Q: The target is a PBSX family phage terminase large subunit from Bacillota.

Target sequence: MFDNIRLEEITKEQIFRFDNIRQGNDWGYAADPAAWARLYYDKTRRCVYLFGEIYSTGLSNRRLCEEVRKRRWEHPASTADSAEPKSIDECQSYGVPMRAAVKGPGSIETGIKFLQDLEAIIIDPRRCPNAAREFATYELERDQHGNFKSKYPDKNNHMIDAVRYAIESDIPRNSGWAISHDIKF

Starting minibinder sequence: MPLAQRLLERLQRLNARKERLRALAPGSADARRQLAATKAEVRRVTVQVADAWDVWRPENGDTGYDD

This is the structural model for those sequences.
């Protein structure tokens, strides 16, 4: 689904110059990994630079927050999946700032289309191998005739969701208007 | 790591081919078919790069916290 993925080393010198780093996370449960994304969004060039990843199954909220603090990734506050408000409260009690994602109708579709329309999603594959894999392999499910279904699958999308949450404030508020191909920005 | 570097070089060549085919695709069904095949190969090689680093990664502990 994403034709705009580029794998590149993102150097420490580049990261040092990023002036508006964003973070987002998706909660893990059972077989689903906890996913944390640390990225820069270049608004002018319409590029995402993904350079930080935590991705692990069986990771308690305490352990996740320990990994965040070990990396000194407490700031900026992460935008977290709002389906787990107790998990947000718990991580905040461990000194990891978070805010709940603001979800609305069609937010998944709007977020994925926004990511598809970027000039590039640049992923450092050494730092973020799971994100590289997810973005490369995420596709709509097929029906019995081989046609793509209209429903966005809820699997192998944990880093993708973390990235969507990290940039949700930059996705246009009038998503219906932004989806119209007849209007150019 | 030599395997990952060779795969990245291949990916660079595939992306360049993809850009050339994208420019031709509006006027050529053959270019559209080759574009689809090239996109599939880009996907496969991207996963191979990720797999190469995933095998190497757990013992290092370096995930960019020296930012």
């Amino acid at each position: 689904m994403f034709d705009n993925i580029r794998l590149e080393e993102i150097t420490k010198e580049q990261i040092f110059r990023f002036d508006n780093i964003r973070q987002g996370n998706d909660w893990g449960y059972a077989a689903d990994p906890a996913a944390w994304a640390r990225l820069y969004y270049d608004k002018t060039r319409r590029c995402v630079y993904l350079f930080g990843e935590i991705y692990s199954t069986g990771l308690s909220n305490r352990r996740l927050c320990e990994e965040v603090r070990k990396r000194r990734w407490e700031h900026p506050a992460s935008t977290a999946d709002s389906a787990e408000p107790k998990s947000i409260d718990e991580c905040q009690s461990y000194g990891v700032p978070m805010r709940a994602a603001v979800k609305g109708p069609g937010s998944i579709e709007t977020g994925i289309k926004f990511l598809q329309d970027l000039e590039a999603i640049i992923i450092d594959p050494r730092r973020c191998p799971n994100a590289a894999r997810e973005f490369a392999t995420y596709e709509l499910e097929r029906d019995q005739h081989g046609n793509f279904k209209s429903k966005y699958p809820d699997k192998n999308n944990h880093m993708i969701d973390a990235v969507r949450y990290a940039i949700e404030s930059d996705i246009p508020r009038n998503s219906g208007w932004a989806i119209s191909h007849d209007i150019k920005f | 790591m030599p395997l990952a570097q060779r795969l990245l070089e291949r990916l660079q060549r595939l992306n360049a081919r993809k850009e050339r085919l994208r420019a031709l695709a509006p006027g050529s069904a053959d270019a559209r078919r080759q574009l689809a095949a090239t996109k599939a190969e880009v996907r496969r090689v991207t996963v191979q790069v990720a797999d190469a680093w995933d095998v190497w990664r757990p013992e290092n502990g370096d995930t960019g916290y020296d930012d």

A: The structures and binding effects described here, however plausible, are computed rather than measured.

Q: Binder W53, in helix 2, rests against target P125 and R126. Would W53→D strengthen the grip?

A: No, the predicted grip is far weaker, and the substitution is dropped. No reliable bound arrangement emerges, probably because a small carboxylate cannot replace a ring against proline and arginine's long stem.

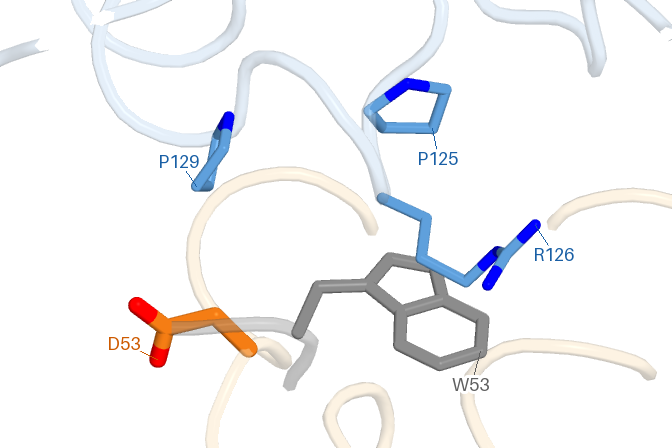
W53→D beside target P125, R126 and P129, with the old side chain gray, the new one orange and target residues blue. These views use one predicted model apiece and draw its polar contacts as dashes; some don't hold up in repeat predictions, and the text doesn't count them.

Q: Does W53→Y, at the same spot, improve complementarity?

A: Yes, predicted binding improves, and this becomes the parent sequence. Tyrosine keeps both contacts and hydrogen-bonds to target E9. Its smaller ring may simply fit better.

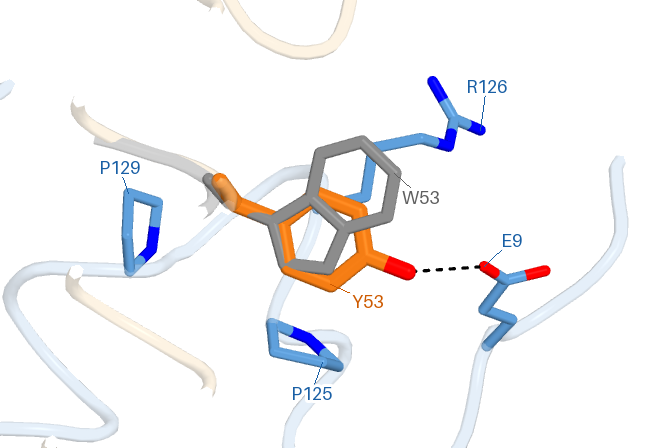
W53→Y with target E9, P125, R126 and P129.

Q: Binder A37, in helix 2, has no lasting target contact. Would you keep A37→E?

A: Predicted binding hardly shifts, so the parent stays. Glutamate makes no contact either, though binder D66 loses a salt bridge to target R127.

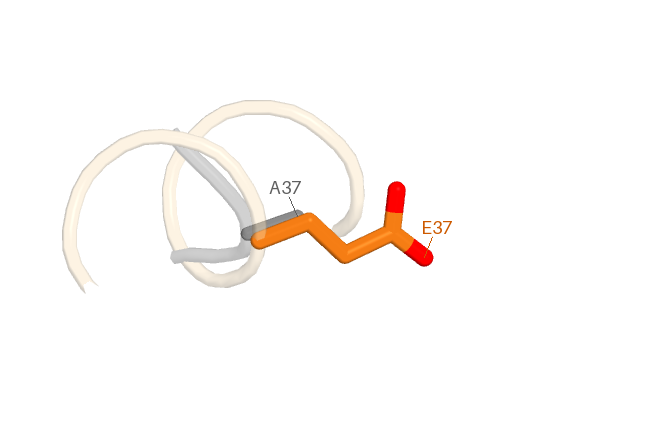
A37→E, with no target residue nearby.

Q: Binder L11, in helix 1, touches target L7. Is binding preserved with L11→F?

A: Preserved and improved, the predictions say, so it is carried forward. The broader ring covers target R6 as well as L7, which likely seats the helix better along that strand. Binder Q12 gains a hydrogen bond to the target L7 backbone, and binder T46 reaches target A132.

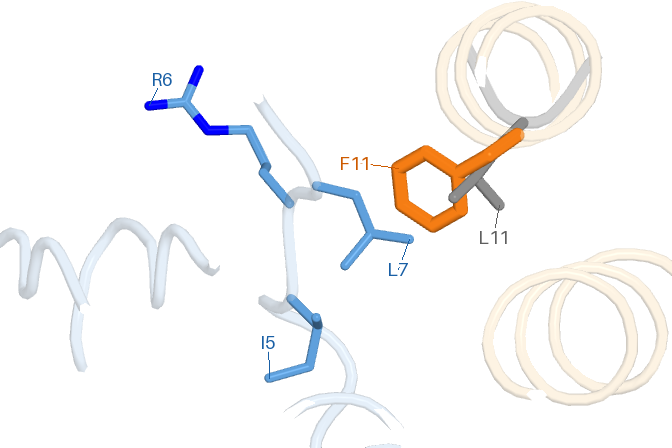
L11→F with target I5, R6 and L7.

Q: In helix 2, binder T46 touches target L7, A132 and A136, while binder D54 meets target P129 and pairs with R133. Would T46→Q/D54→L strengthen the grip?

A: Yes, modelled binding strengthens, and both enter the parent sequence. Q46 lies against target I5 and A136 and hydrogen-bonds to the A132 backbone. L54 gives up the salt bridge but offers target P129 a nonpolar partner. Binder N15 gains a hydrogen bond to the target I5 backbone, while binder Y53 loses its bond to target E9. Either substitution could explain the gain.

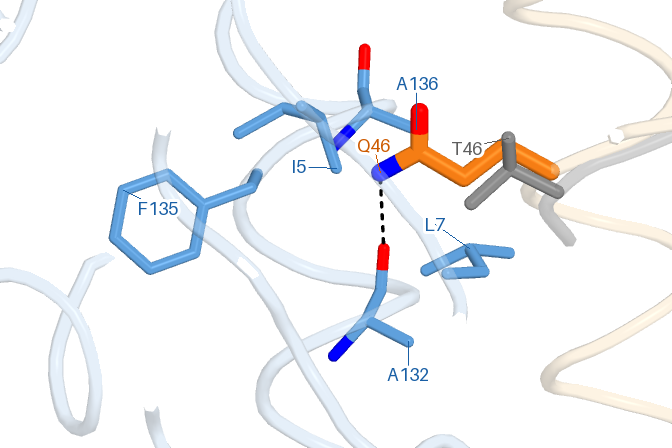
T46→Q with target I5, L7, A132, F135 and A136.

Q: Binder D67, ending the tail, forms a salt bridge with target R38 and a hydrogen bond with W73. Does D67→Q improve complementarity?

A: No, computed binding is essentially unchanged, and the parent stays. Glutamine only grazes target I15, suggesting that the lost bonds contribute little.

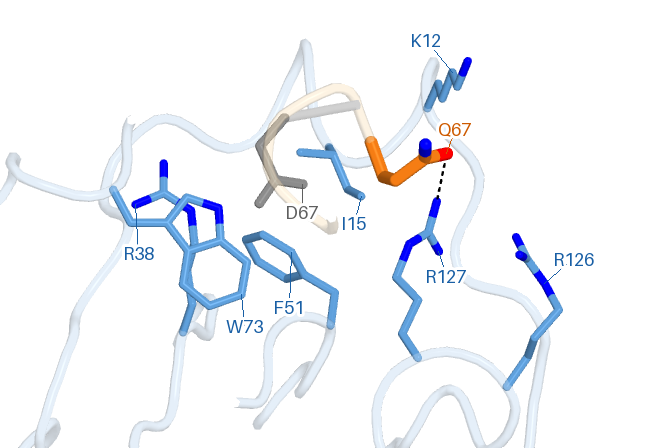
D67→Q with target residues including I15, R38 and W73.

Q: Binder G27, in helix 1, makes no steady contact. Would you keep or drop G27→R?

A: It makes little predicted difference, so glycine stays. Arginine finds no partner, and binder D62 loses a salt bridge to target R126 at no apparent cost.

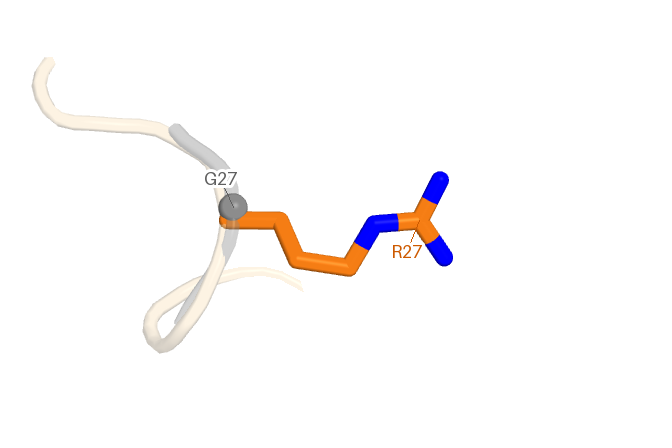
G27→R, with no target residue nearby.

Q: Binder R22, in helix 1, has no steady contact. Binder Q46 meets target I5, A132 and A136, and binder A50 sits against target A132 and R133. Is binding preserved with R22→K/Q46→I/A50→Q?

A: No, predicted binding falls sharply, and the design is dropped. It has no dependable bound structure. Isoleucine cannot make glutamine's side-chain hydrogen bond, and position 50 may lack room, but this design cannot separate the causes.

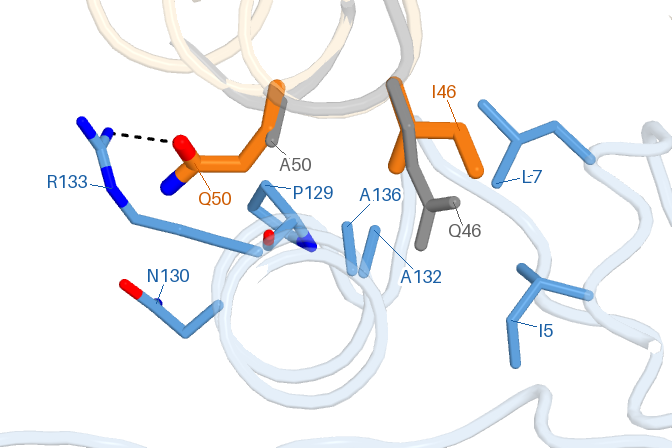
Q46→I/A50→Q with target residues including I5, A132, R133 and A136.

Q: Binder A37 still has no target partner. Would A37→E strengthen the grip of the current parent?

A: No, predicted binding stays roughly where it was, and alanine remains. Glutamate again forms no lasting contact.

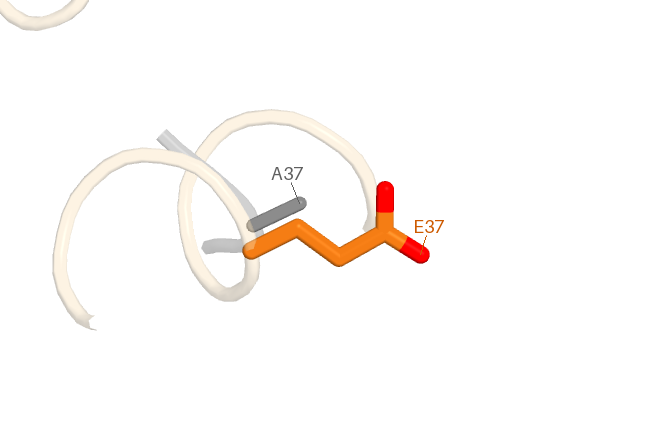
A37→E, with no target residue close enough to draw.

Q: Binder A29, early in helix 2, is also off the interface. Does A29→P improve complementarity?

A: No, modelled binding is about the same, so the parent stands. Proline makes no contact and is probably tolerated because it sits near the start of a helix.

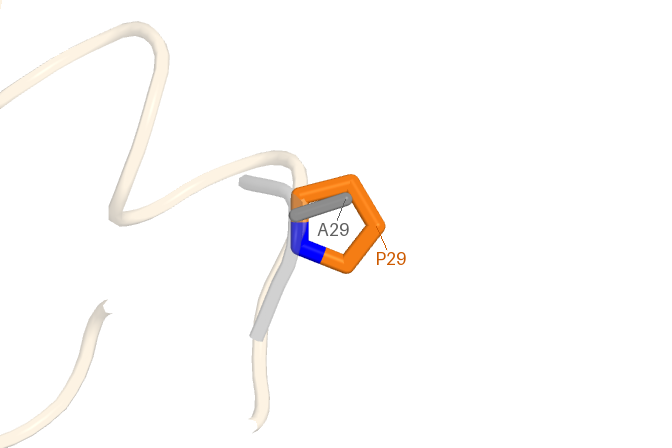
A29→P, with no target residue nearby.

Q: Binder F11 covers target R6 and L7, binder Q46 bonds to the target A132 backbone, and binder V49 touches target L7 and P125. Would you keep F11→L/Q46→N/V49→I?

A: Drop it, as predicted binding suffers. I49 keeps valine's contacts, but L11 merely brushes target L7, and the shorter N46 touches L7 without bonding to A132. Binder Q12 and N15 lose their hydrogen bonds to the target backbone. Reduced reach at 11 and 46 is a plausible cause, though neither is isolated.

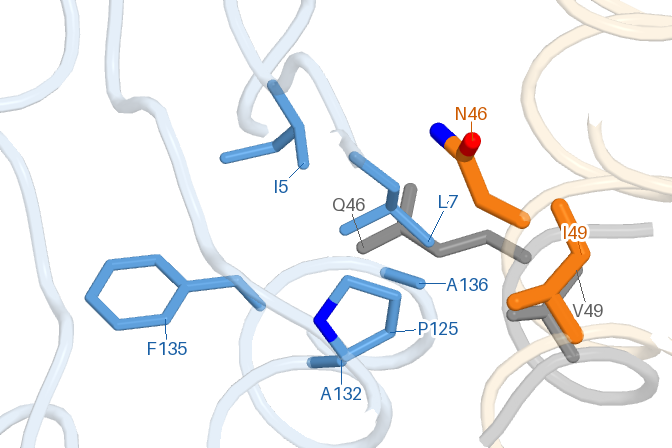
Q46→N/V49→I with target residues including L7, P125, A132 and A136.

Q: Binder L8, in helix 1, touches target L7 and P125, binder F11 meets target R6 and L7, and binder L54 meets target P129. Is binding preserved with L8→F/F11→W/L54→F?

A: No, it is predicted to decline, so the parent stays. F8 adds target E8, W11 adds I5, and F54 keeps P129. However, binder N15 and Q46 both lose hold of target I5, so the combined bulk may disturb the fit.

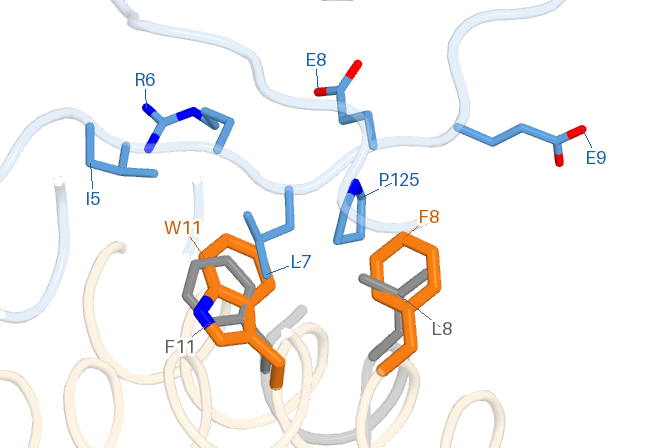
L8→F/F11→W with target residues including I5, R6, L7, E8 and P125.

Q: Binder K39, in helix 2, pairs with target D3. In the binder's tail, D66 touches target K12, and D67 bonds to target R38 and W73. Would K39→H/D66→Y/D67→L strengthen the grip?

A: No, the expected grip is similar, and none is retained. H39 touches target D3 without the salt bridge. Y66 meets target R71, and L67 meets K12, I15 and F16. Gains may offset losses, or the tail may matter little.

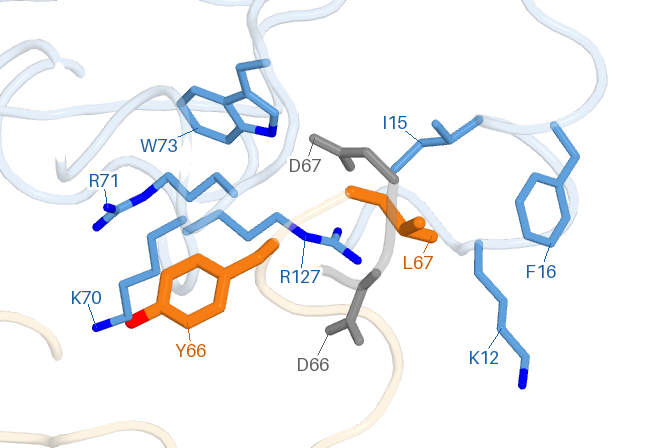
D66→Y/D67→L with target residues including K12, I15, F16, R71 and W73.

Q: Binder A29, A40 and P58, all in helix 2, lack steady contacts. Does A29→P/A40→R/P58→E improve complementarity?

A: Yes, predicted binding improves, and all three join the parent sequence. None touches the target steadily, but binder R57 now hydrogen-bonds to the backbone of target R126 and R127, and binder D66 pairs with R126. Removing proline 58 may let the helix end settle. That remains a guess, although A29→P alone made little difference.

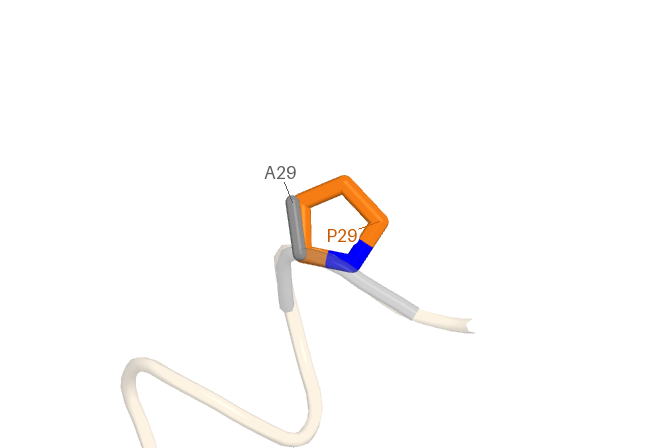
A29→P, with no target residue close enough to draw.

Q: Binder V49 touches target L7 and P125, while binder R57 holds those backbone bonds and meets target P129. Would you keep V49→W/R57→Y?

A: Drop it, because modelled binding is far worse. W49 adds target A132, but Y57 has no lasting contact, and binder F11, V47 and A50 each lose one. Tryptophan may wedge the surfaces apart, and the lost arginine bonds may also matter.

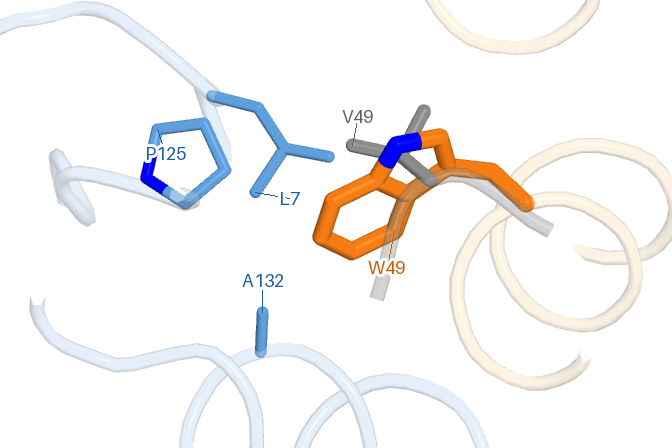
V49→W with target L7, P125 and A132.

Q: Binder R43, in helix 2, forms salt bridges with target D3 and E139. Is binding preserved with R43→F?

A: Yes, essentially preserved in the predictions, so the parent stays. The ring rests against target M1, F2 and D3, while binder R22 pairs with D3, perhaps compensating for the lost bridges.

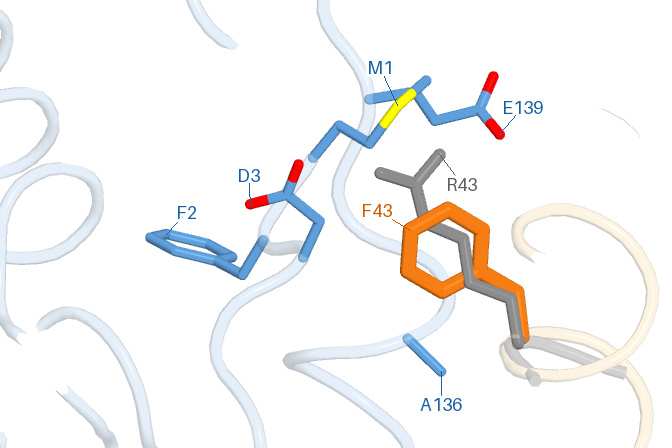
R43→F with target M1, F2, D3, A136 and E139.

Q: Binder A50 lies against target A132 and R133. Would A50→Q alone strengthen the grip?

A: No, the predicted grip weakens greatly, and alanine stays. Glutamine touches only target R133, binder V47 loses that residue, and binder R43 loses target D3. The helices probably approach too closely for a long side chain, which could also explain the earlier triple substitution containing A50→Q.

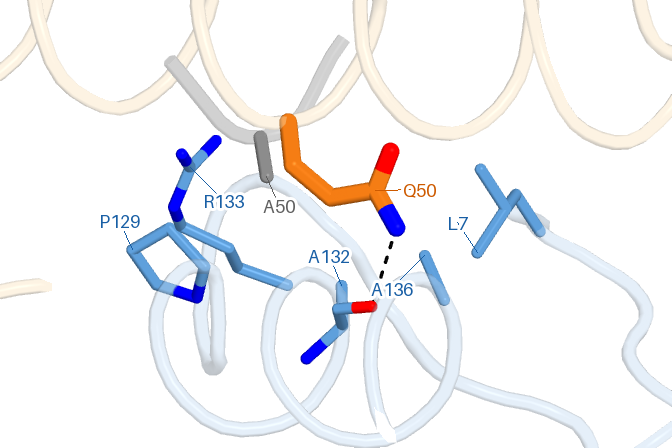
A50→Q with target L7, P129, A132, R133 and A136.

Q: Binder Y53 rests against target P125 and R126. Does Y53→F improve complementarity?

A: No, computed binding is about equal, and tyrosine stays. Phenylalanine keeps both contacts, suggesting that the ring matters more than the hydroxyl.

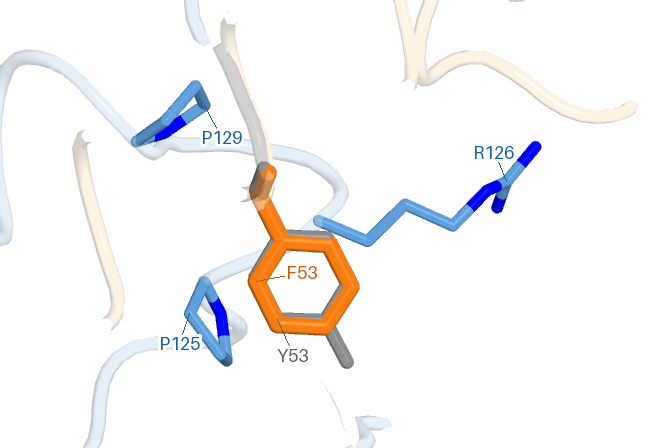
Y53→F with target P125, R126 and P129.

Q: Which design is best overall?

A: The one carrying L11→F/A29→P/A40→R/T46→Q/W53→Y/D54→L/P58→E. It is predicted to bind far better than the start, with a confidently modelled interface.

Final sequence: MPLAQRLLERFQRLNARKERLRALAPGSPDARRQLAATKREVRRVQVQVADAYLVWREENGDTGYDD

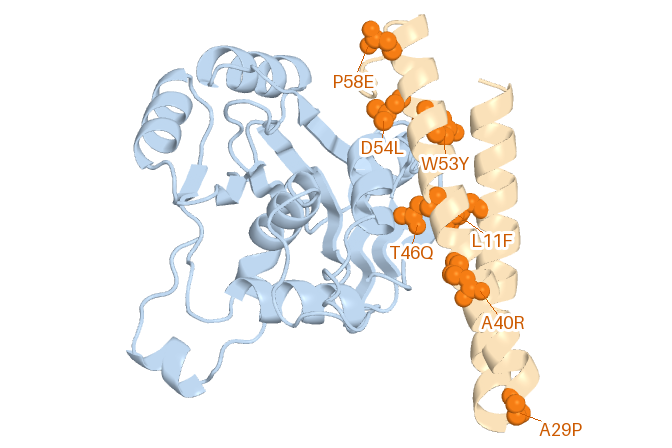
The final complex, with the target pale blue, the binder pale orange and side chains that differ from the start as orange spheres.

Q: What does this target want from a binder?

A: The predictions favor two helices covering the target's I5 to L7 strand and its surface from P125 to A136. The clearest preferences are phenylalanine at binder position 11 against target R6 and L7, tyrosine or phenylalanine at 53 against target P125 and R126, and a small alanine at 50 against target A132 and R133.

On evidence from combined substitutions, they also favor binder L8 and V49 around target L7 and P125, and binder L54 against target P129. Polar side chains that reach the target backbone complete the modelled interface: binder Q12, N15, Q46 and R57.

They disfavor aspartate at 53, glutamine at 50, and the combinations that add large rings at 8, 11 and 54 or at 49 and 57. The salt bridges of binder positions 39, 43 and 67 appear replaceable, and contacts gained by the tail bring no clear predicted benefit by themselves.